Recognition of a Burkholderia polyhydroxyalkanoic acid synthase by a nanobody

The target was polyhydroxyalkanoic acid synthase from Burkholderia, represented by a sequence that may cover a single domain. Its binding site consisted of β-strands and adjoining loops, with charged and hydrophobic side chains close together. All structures and binding effects described here were computed, and none was measured.

Target sequence: MQMSFEYRIHTPPTADAFDAIANMLRQAHGDIDVDPRERRLGIRDAAGGWPLIDLSIEAAGFLLVTTLGPTRNARLDAIGRGLSEIRAPWRIDGA

Starting nanobody sequence: EVQLVESGGGLVQPGGSLRLSCAASGFTFSSDIMSWVRQAPGKGLEWIGRIFRTGSTWYNPSLKSLVTISRDNSKNTLYLQMNSLRAEDTATYYCATLVRVGPPVGVDYWGQGTTVTVSS

This is the structural model for those sequences.
Amino acid sequence: MQMSFEYRIHTPPTADAFDAIANMLRQAHGDIDVDPRERRLGIRDAAGGWPLIDLSIEAAGFLLVTTLGPTRNARLDAIGRGLSEIRAPWRIDGA
Amino acid sequence: EVQLVESGGGLVQPGGSLRLSCAASGFTFSSDIMSWVRQAPGKGLEWIGRIFRTGSTWYNPSLKSLVTISRDNSKNTLYLQMNSLRAEDTATYYCATLVRVGPPVGVDYWGQGTTVTVSS
Repeated sequence: MQMSFEYRIHTPPTADAFDAIANMLRQAHGDIDVDPRERRLGIRDAAGGWPLIDLSIEAAGFLLVTTLGPTRNARLDAIGRGLSEIRAPWRIDGA
Repeated sequence: EVQLVESGGGLVQPGGSLRLSCAASGFTFSSDIMSWVRQAPGKGLEWIGRIFRTGSTWYNPSLKSLVTISRDNSKNTLYLQMNSLRAEDTATYYCATLVRVGPPVGVDYWGQGTTVTVSS
């Protein structure tokens, strides 16, 4: 069994919000797989291609799923900072 | 309890096609994220792709041209369509699901696998 963590990012799901989140994740992980039309992204671990982070759009924001351990908190913090920089309201809850 | 049962594996010629099924029970299928993974003999696990409850998919880029994942929520069944199969696609194929155990934590459950052999 593998543990995963799910979070809802409550923010208006605009292109600017998606770009802000993507930019912060790119800073931490480098290359990311982005579908800007669907406002979806994925990051795979290097060894097996397993999804490390998945982000998809929802009606009131985004769903983030990750297999990261404790470092996931730093990623959530970075996402919040990115959204604050574009002056978007945001809240992140466990899903 | 969570049960995942893969089926549809077998012997197929190079260039052929095959559709695998994964029957699911013991959880709320329509709200969970589902994945396909494979393991070739003597090799590590390789992630194939993931399907979200919305129907959106995300594929391993190296396999994207070969595979299509779909789901039928009314039948609690996940599918993997594979085309243009090659000898290197010989593997045991597993489906997996993320089951929530308490926010934000989830656990991936895996099936027993179904074996696909691509051979002349």

Residues are numbered sequentially along each chain, without an antibody scheme. In the starting complex, the binder's CDR3 loop paired backbone to backbone with target Gln2, Ser4 and Glu6. CDR2 lay near target Arg40 and Asp54, while the framework met target Trp50. Each variant was built on and compared with the baseline, the best design up to that point.

The first trial combined Arg50Asn in CDR2 with Val105Leu in CDR3. The arginine had formed a salt bridge with target Asp54, and the valine had rested against target Phe5. Together the changes were expected to lower affinity sharply, and no reliable complex emerged. Loss of the charge pair was a plausible cause, although the two effects could not be separated.

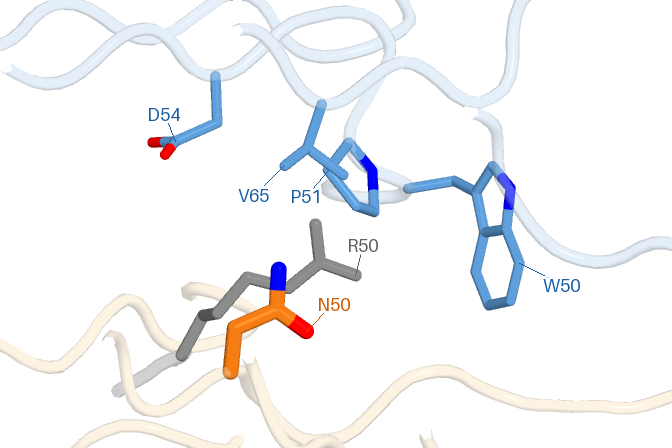
Binder Arg50Asn, with the old side chain in gray, the new one in orange, and target Trp50, Pro51, Asp54 and Val65 in blue. Here and below, any dashes link polar atoms that lie close in one sampled model; the discussion ignores those that don't recur across predictions.

Pro104Gly replaced a CDR3 proline that touched target Tyr7 and shared a backbone hydrogen bond with target Glu6. Following this change, the complex showed impaired binding in the prediction. Its geometry was uncertain, but glycine offers no side chain for packing and may have loosened the loop.

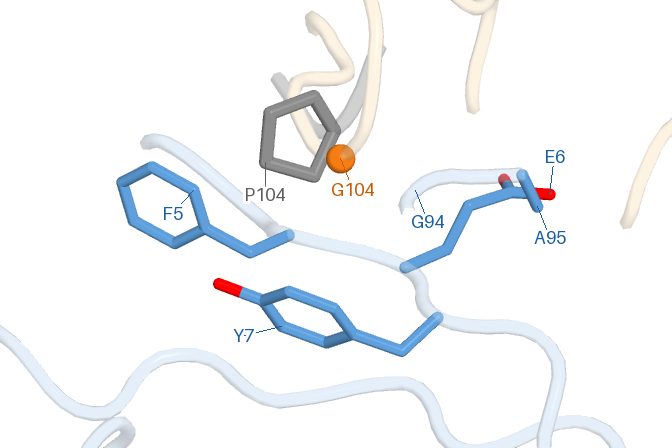
Binder Pro104Gly beside target Phe5, Glu6 and Tyr7.

In CDR1, Ile33Ala shortened a side chain that leaned on target Val65. Introducing it decreased the predicted affinity. The binder could not be placed with confidence, though alanine was probably too short to preserve that hydrophobic contact.

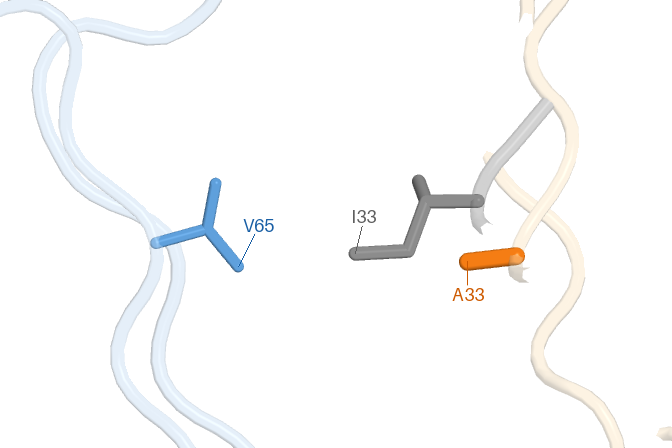
Binder Ile33Ala with target Val65.

Gly106Leu added a side chain to CDR3 where glycine had offered only a backbone hydrogen bond to target Ser4. In the model, this variant looked like a better binder than the baseline. Leucine kept the bond and lay against target Ser4 and Glu6, suggesting that it usefully covered the paired strand. Elsewhere, binder Leu45 reached target Trp50, while binder Phe52, Arg100 and Pro103 lost some packing. The change was carried forward.

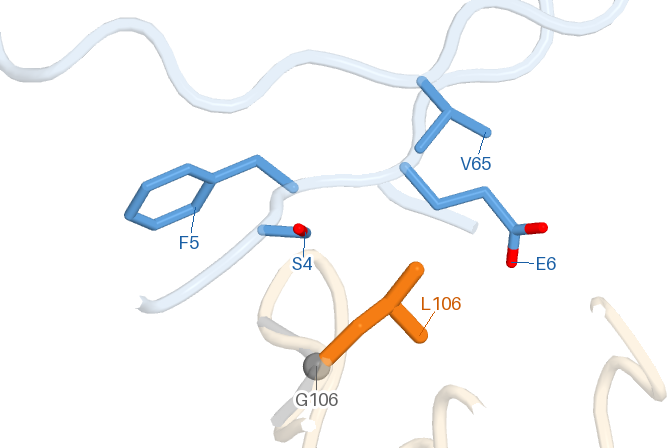
Binder Gly106Leu with target Ser4, Phe5, Glu6 and Val65.

Arg100Lys exchanged positive residues in CDR3. The arginine had formed a salt bridge with target Glu6 and a hydrogen bond to the backbone of target Ala95, close to the like charge of target Arg8. The variant was predicted to associate about as readily as the baseline. Lysine lost the hydrogen bond but preserved the salt bridge, which apparently sufficed. Arginine was retained.

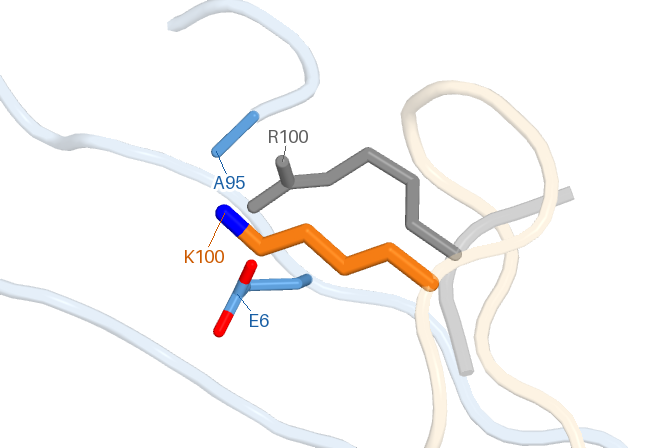
Binder Arg100Lys near target Glu6 and Ala95.

The sixth trial paired Arg50Pro with Arg53Lys, both in CDR2. Binder Arg50 had touched target Pro51 and formed a salt bridge with target Asp54, while binder Arg53 formed one with target Glu6. The pair was expected to lower affinity greatly and gave no dependable binding geometry. Because lysine conserves charge, suspicion fell on proline, which removes it and can distort a strand, but neither change was tested alone.

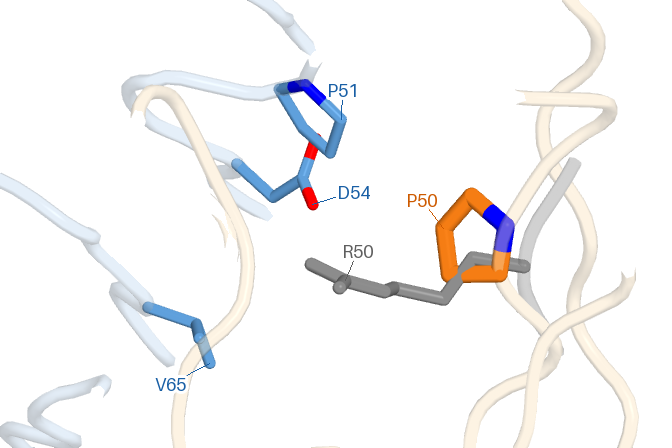
Binder Arg50Pro, laid onto the earlier design's pose, with target Pro51, Asp54 and Val65.

Pro104Gly was then tried on the baseline containing Leu106, where the proline touched target Phe5 and Tyr7 and bonded to the backbone of target Glu6. The modelled complex again showed impaired binding. The backbone bond survived, but the aromatic contacts disappeared, as did that between binder Pro103 and target Ala95. Backbone pairing alone seemed unable to make up for the missing side chain.

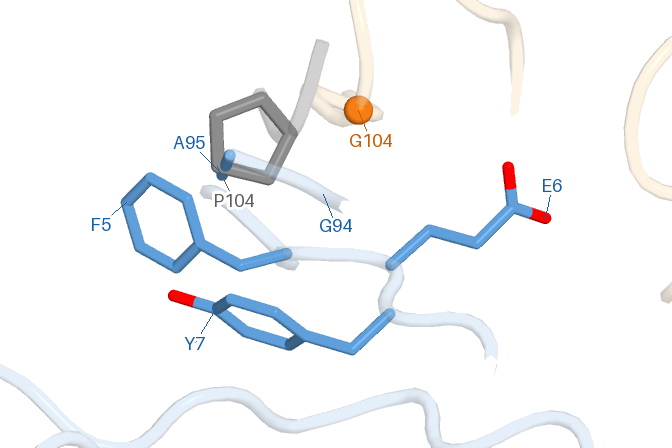
Binder Pro104Gly with target Phe5, Glu6, Tyr7 and Ala95.

Trp58Tyr altered a CDR2 residue that spread over target Asp33, Arg40, Leu41 and Gly42 and donated a hydrogen bond to target Asp54. Introducing tyrosine decreased the computed affinity. It bonded to target Asp33 and touched target Arg40, Gly42 and Asp54, while binder Trp47 gained a backbone bond to target Gly48. The smaller ring probably filled this broad surface less well.

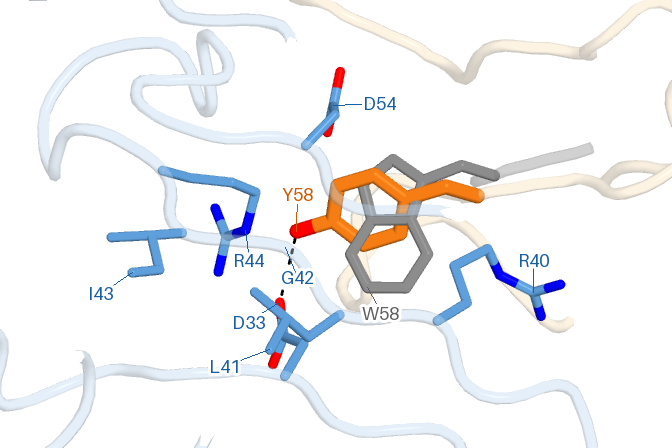
Binder Trp58Tyr among target Asp33, Arg40, Gly42 and Asp54.

Phe52Arg, also in CDR2, replaced a ring lying against target Asp54 and Leu63. This variant looked like a far better binder in the prediction and became the baseline. Arginine formed a salt bridge with target Asp54 and both touched and hydrogen-bonded to target Ser56. Binder Trp58 also gave up target Leu41, gaining contact with target Ile43 and Arg44 and a hydrogen bond to target Asp33. A positive hydrogen-bond donor probably suited this acidic, polar patch better than a nonpolar ring.

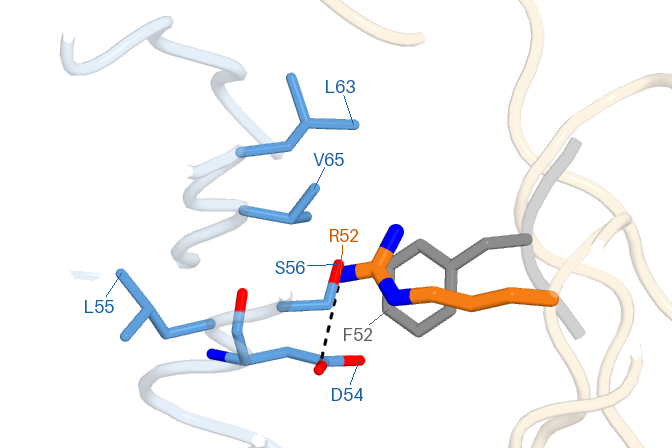
Binder Phe52Arg with target Asp54, Ser56 and Leu63.

Trp58His changed the tryptophan that now bonded to target Asp33 and spanned target Arg40, Gly42, Ile43, Arg44, Pro51 and Asp54. The variant was predicted to associate far less readily than the baseline. Histidine only touched target Arg40 and hydrogen-bonded to target Asp54, and binder Arg52 and Leu106 lost some packing. As with tyrosine, a polar bond seemed a poor substitute for the breadth of the indole ring.

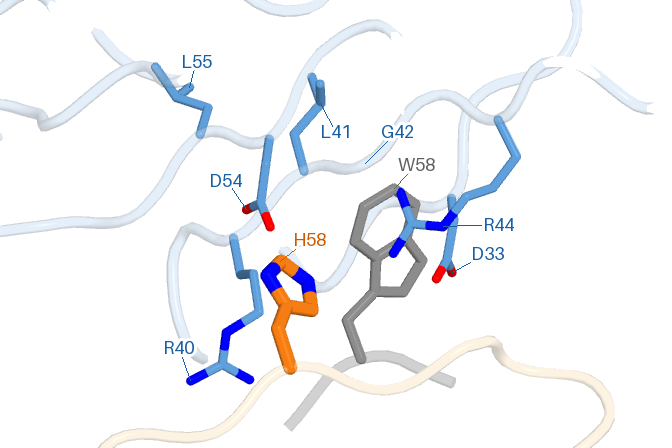
Binder Trp58His among target Asp33, Arg40, Arg44 and Asp54.

Arg53Ser removed a CDR2 charge that had no persistent partner in this baseline. It was expected to leave affinity essentially intact. Serine made no lasting contact either, which probably explained the tolerance, and the baseline stood.

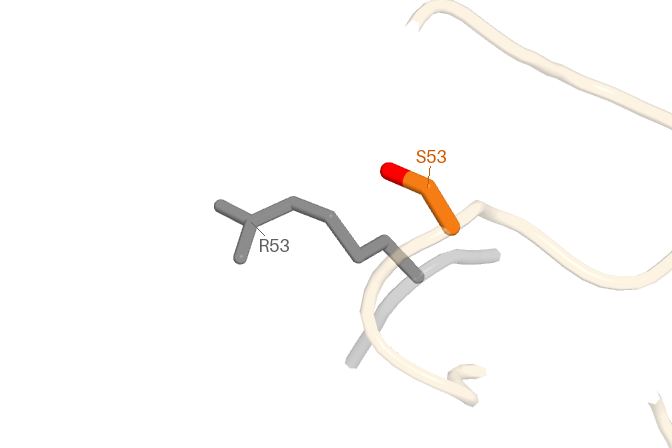
Binder Arg53Ser, with no target residue near enough to be drawn.

Pro103Ser replaced a CDR3 proline resting on target Gly94 and Ala95. Following the change, predicted binding was about the same. Serine hydrogen-bonded to the backbone of both residues, and binder Arg100 to that of target Ala95, while binder Arg52, Pro104 and Leu106 shed some packing. Gains and losses may have cancelled, and proline was kept.

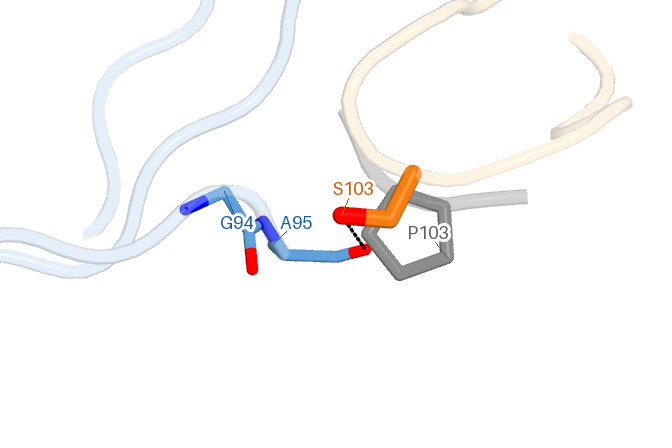
Binder Pro103Ser beside target Gly94 and Ala95.

Arg52Tyr put a ring in place of the CDR2 arginine that engaged target Asp54 and Ser56. Introducing it decreased the predicted affinity. Tyrosine touched target Arg40 and Asp54 and hydrogen-bonded to the latter, but could form no salt bridge. Taken with the phenylalanine result, this suggested that positive charge mattered more here than aromatic surface.

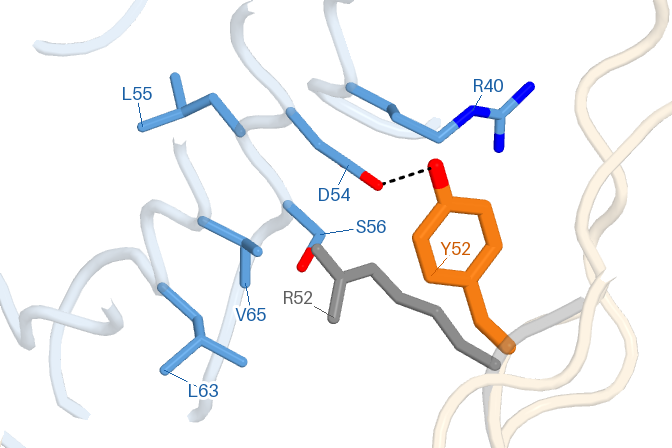
Binder Arg52Tyr with target Arg40, Asp54, Ser56 and Leu63.

Pro103Ala trimmed the CDR3 residue lying against target Gly94 and Ala95. In the model, the variant looked like neither a better nor a worse binder, and it was not adopted. Alanine still reached target Ala95, although binder Leu106 lost touch with target Val65. The proline ring appeared dispensable at this position.

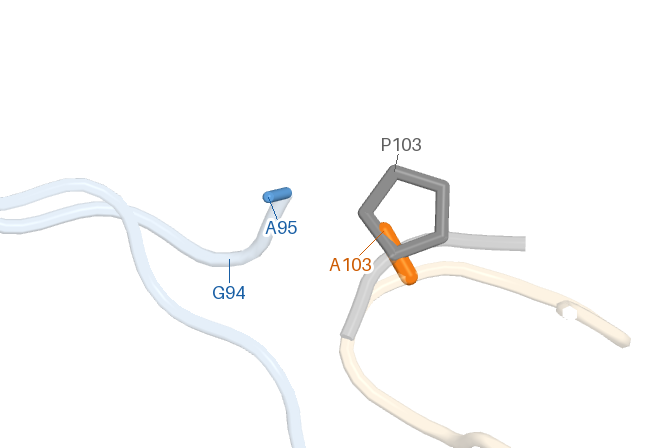
Binder Pro103Ala beside target Gly94 and Ala95.

Ser56Thr added a methyl group to a binder CDR2 residue that only grazed target Glu38. The variant was predicted to associate far less readily than the baseline. Threonine merely brushed target Arg40. Among other shifts, binder Trp58 lost its bond to target Asp33 and traded target Ile43 for Leu41, and binder Arg52 lost packing against target Ser56. The loop may have been disturbed, but the contacts did not explain so large an effect.

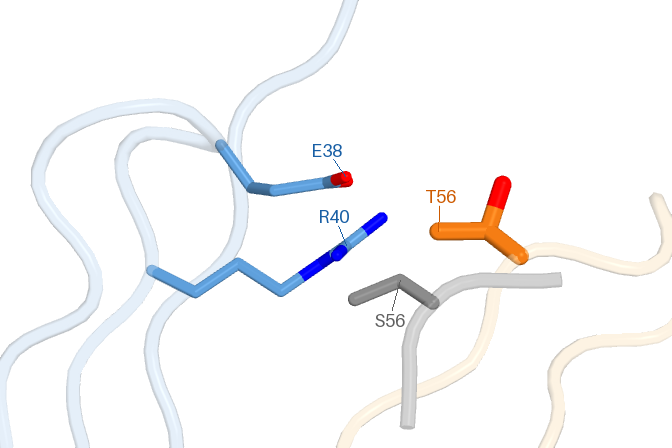
Binder Ser56Thr near target Glu38 and Arg40.

Leu106Ile substituted an isomer for the CDR3 leucine that bonded to the backbone of target Ser4 and covered target Ser4, Glu6 and Val65. The change was expected to lower affinity greatly, and no trustworthy arrangement of the complex was found. Isoleucine branches closer to the backbone and may have crowded the paired strands.

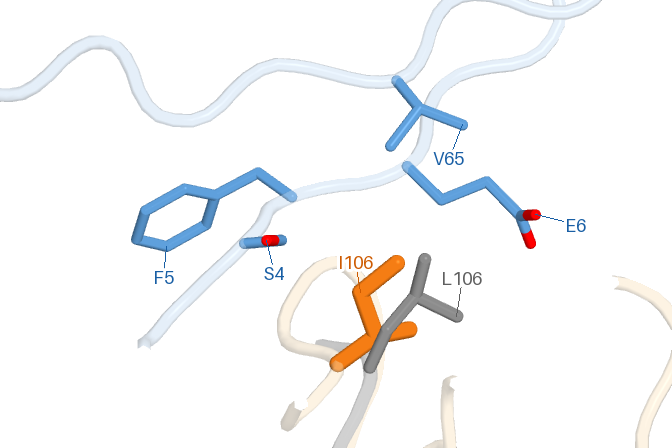
Binder Leu106Ile with target Ser4, Phe5, Glu6 and Val65.

Pro103Tyr brought an aromatic side chain to the CDR3 position touching target Gly94 and Ala95. Following it, the modelled complex showed impaired binding. Tyrosine lay against target Asp93 and Gly94 and bonded to the backbone of the former, while binder Pro104 lost target Phe5. Since serine and alanine had been tolerated, bulk was the likely difficulty.

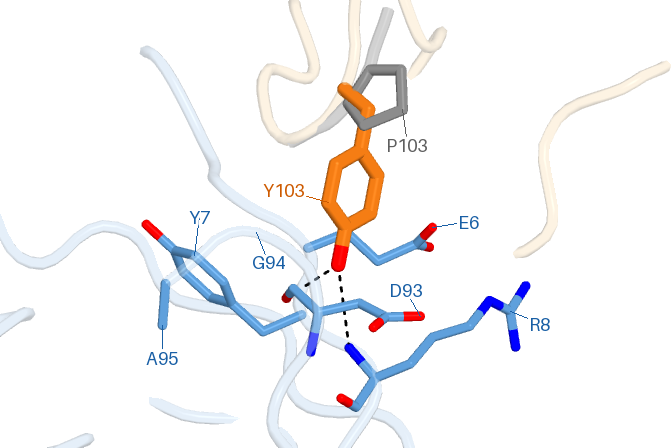
Binder Pro103Tyr near target Asp93, Gly94 and Ala95.

The next trial combined Thr54Asn in CDR2 with Pro104Asn in CDR3. The threonine had no stable contact, whereas the proline touched target Phe5 and Tyr7 and paired with the backbone of target Glu6. Introducing both increased the predicted affinity, and they were kept. Binder Asn54 found no steady partner. Binder Asn104 preserved the backbone pairing and exchanged the aromatic contacts for packing against target Gly94 and a hydrogen bond to its backbone. Binder Ile33 and Leu45 also gained packing, while Arg52 and Leu106 lost some. Asparagine may have supplied an anchor that glycine could not, but neither change could be credited alone.

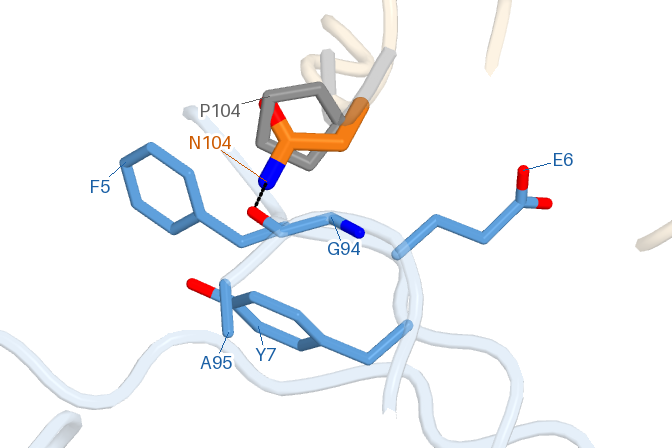
Binder Pro104Asn with target Phe5, Glu6, Tyr7 and Gly94.

The best design of the series carried Phe52Arg, Thr54Asn, Pro104Asn and Gly106Leu. It was predicted to bind far better than the start, with a confidently modelled interface. In that complex, binder Arg52 formed its salt bridge with target Glu58, leaving target Asp54 paired with binder Arg50.

Final nanobody sequence: EVQLVESGGGLVQPGGSLRLSCAASGFTFSSDIMSWVRQAPGKGLEWIGRIRRNGSTWYNPSLKSLVTISRDNSKNTLYLQMNSLRAEDTATYYCATLVRVGPNVLVDYWGQGTTVTVSS

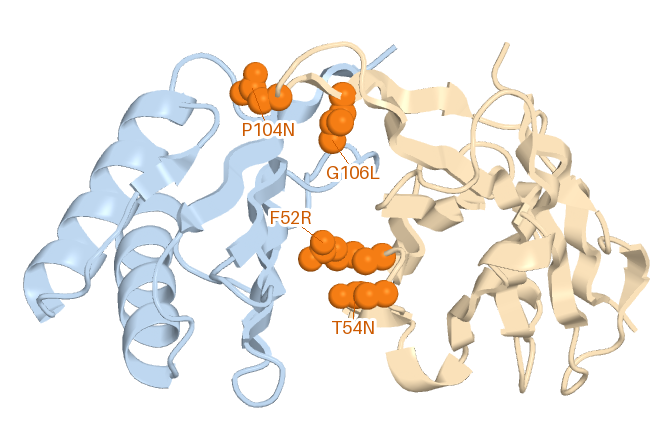
The whole final complex, with the target in pale blue, the binder in pale orange and side chains that differ from the start as orange spheres.

Overall, the predictions favored a CDR3 that paired with the target strand from Gln2 to Glu6, with leucine at binder position 106 in preference to glycine or isoleucine. At binder position 104 they favored a side chain that reached the target, either proline or, alongside Asn54, asparagine. Binder position 103 accepted small residues, position 100 accepted arginine or lysine, and position 53 tolerated serine once Arg52 was present.

Across the neighboring strands, the predictions favored binder Arg52 facing the acidic patch, the broad ring of binder Trp58, and binder Ile33 against target Val65. They also supported keeping binder Arg50, although that evidence came only from paired changes. The binder features they disfavored were neutral aromatics at position 52, smaller rings at 58, alanine at 33, a bulky ring at 103, glycine at 104, and branching next to the backbone at 56 or 106.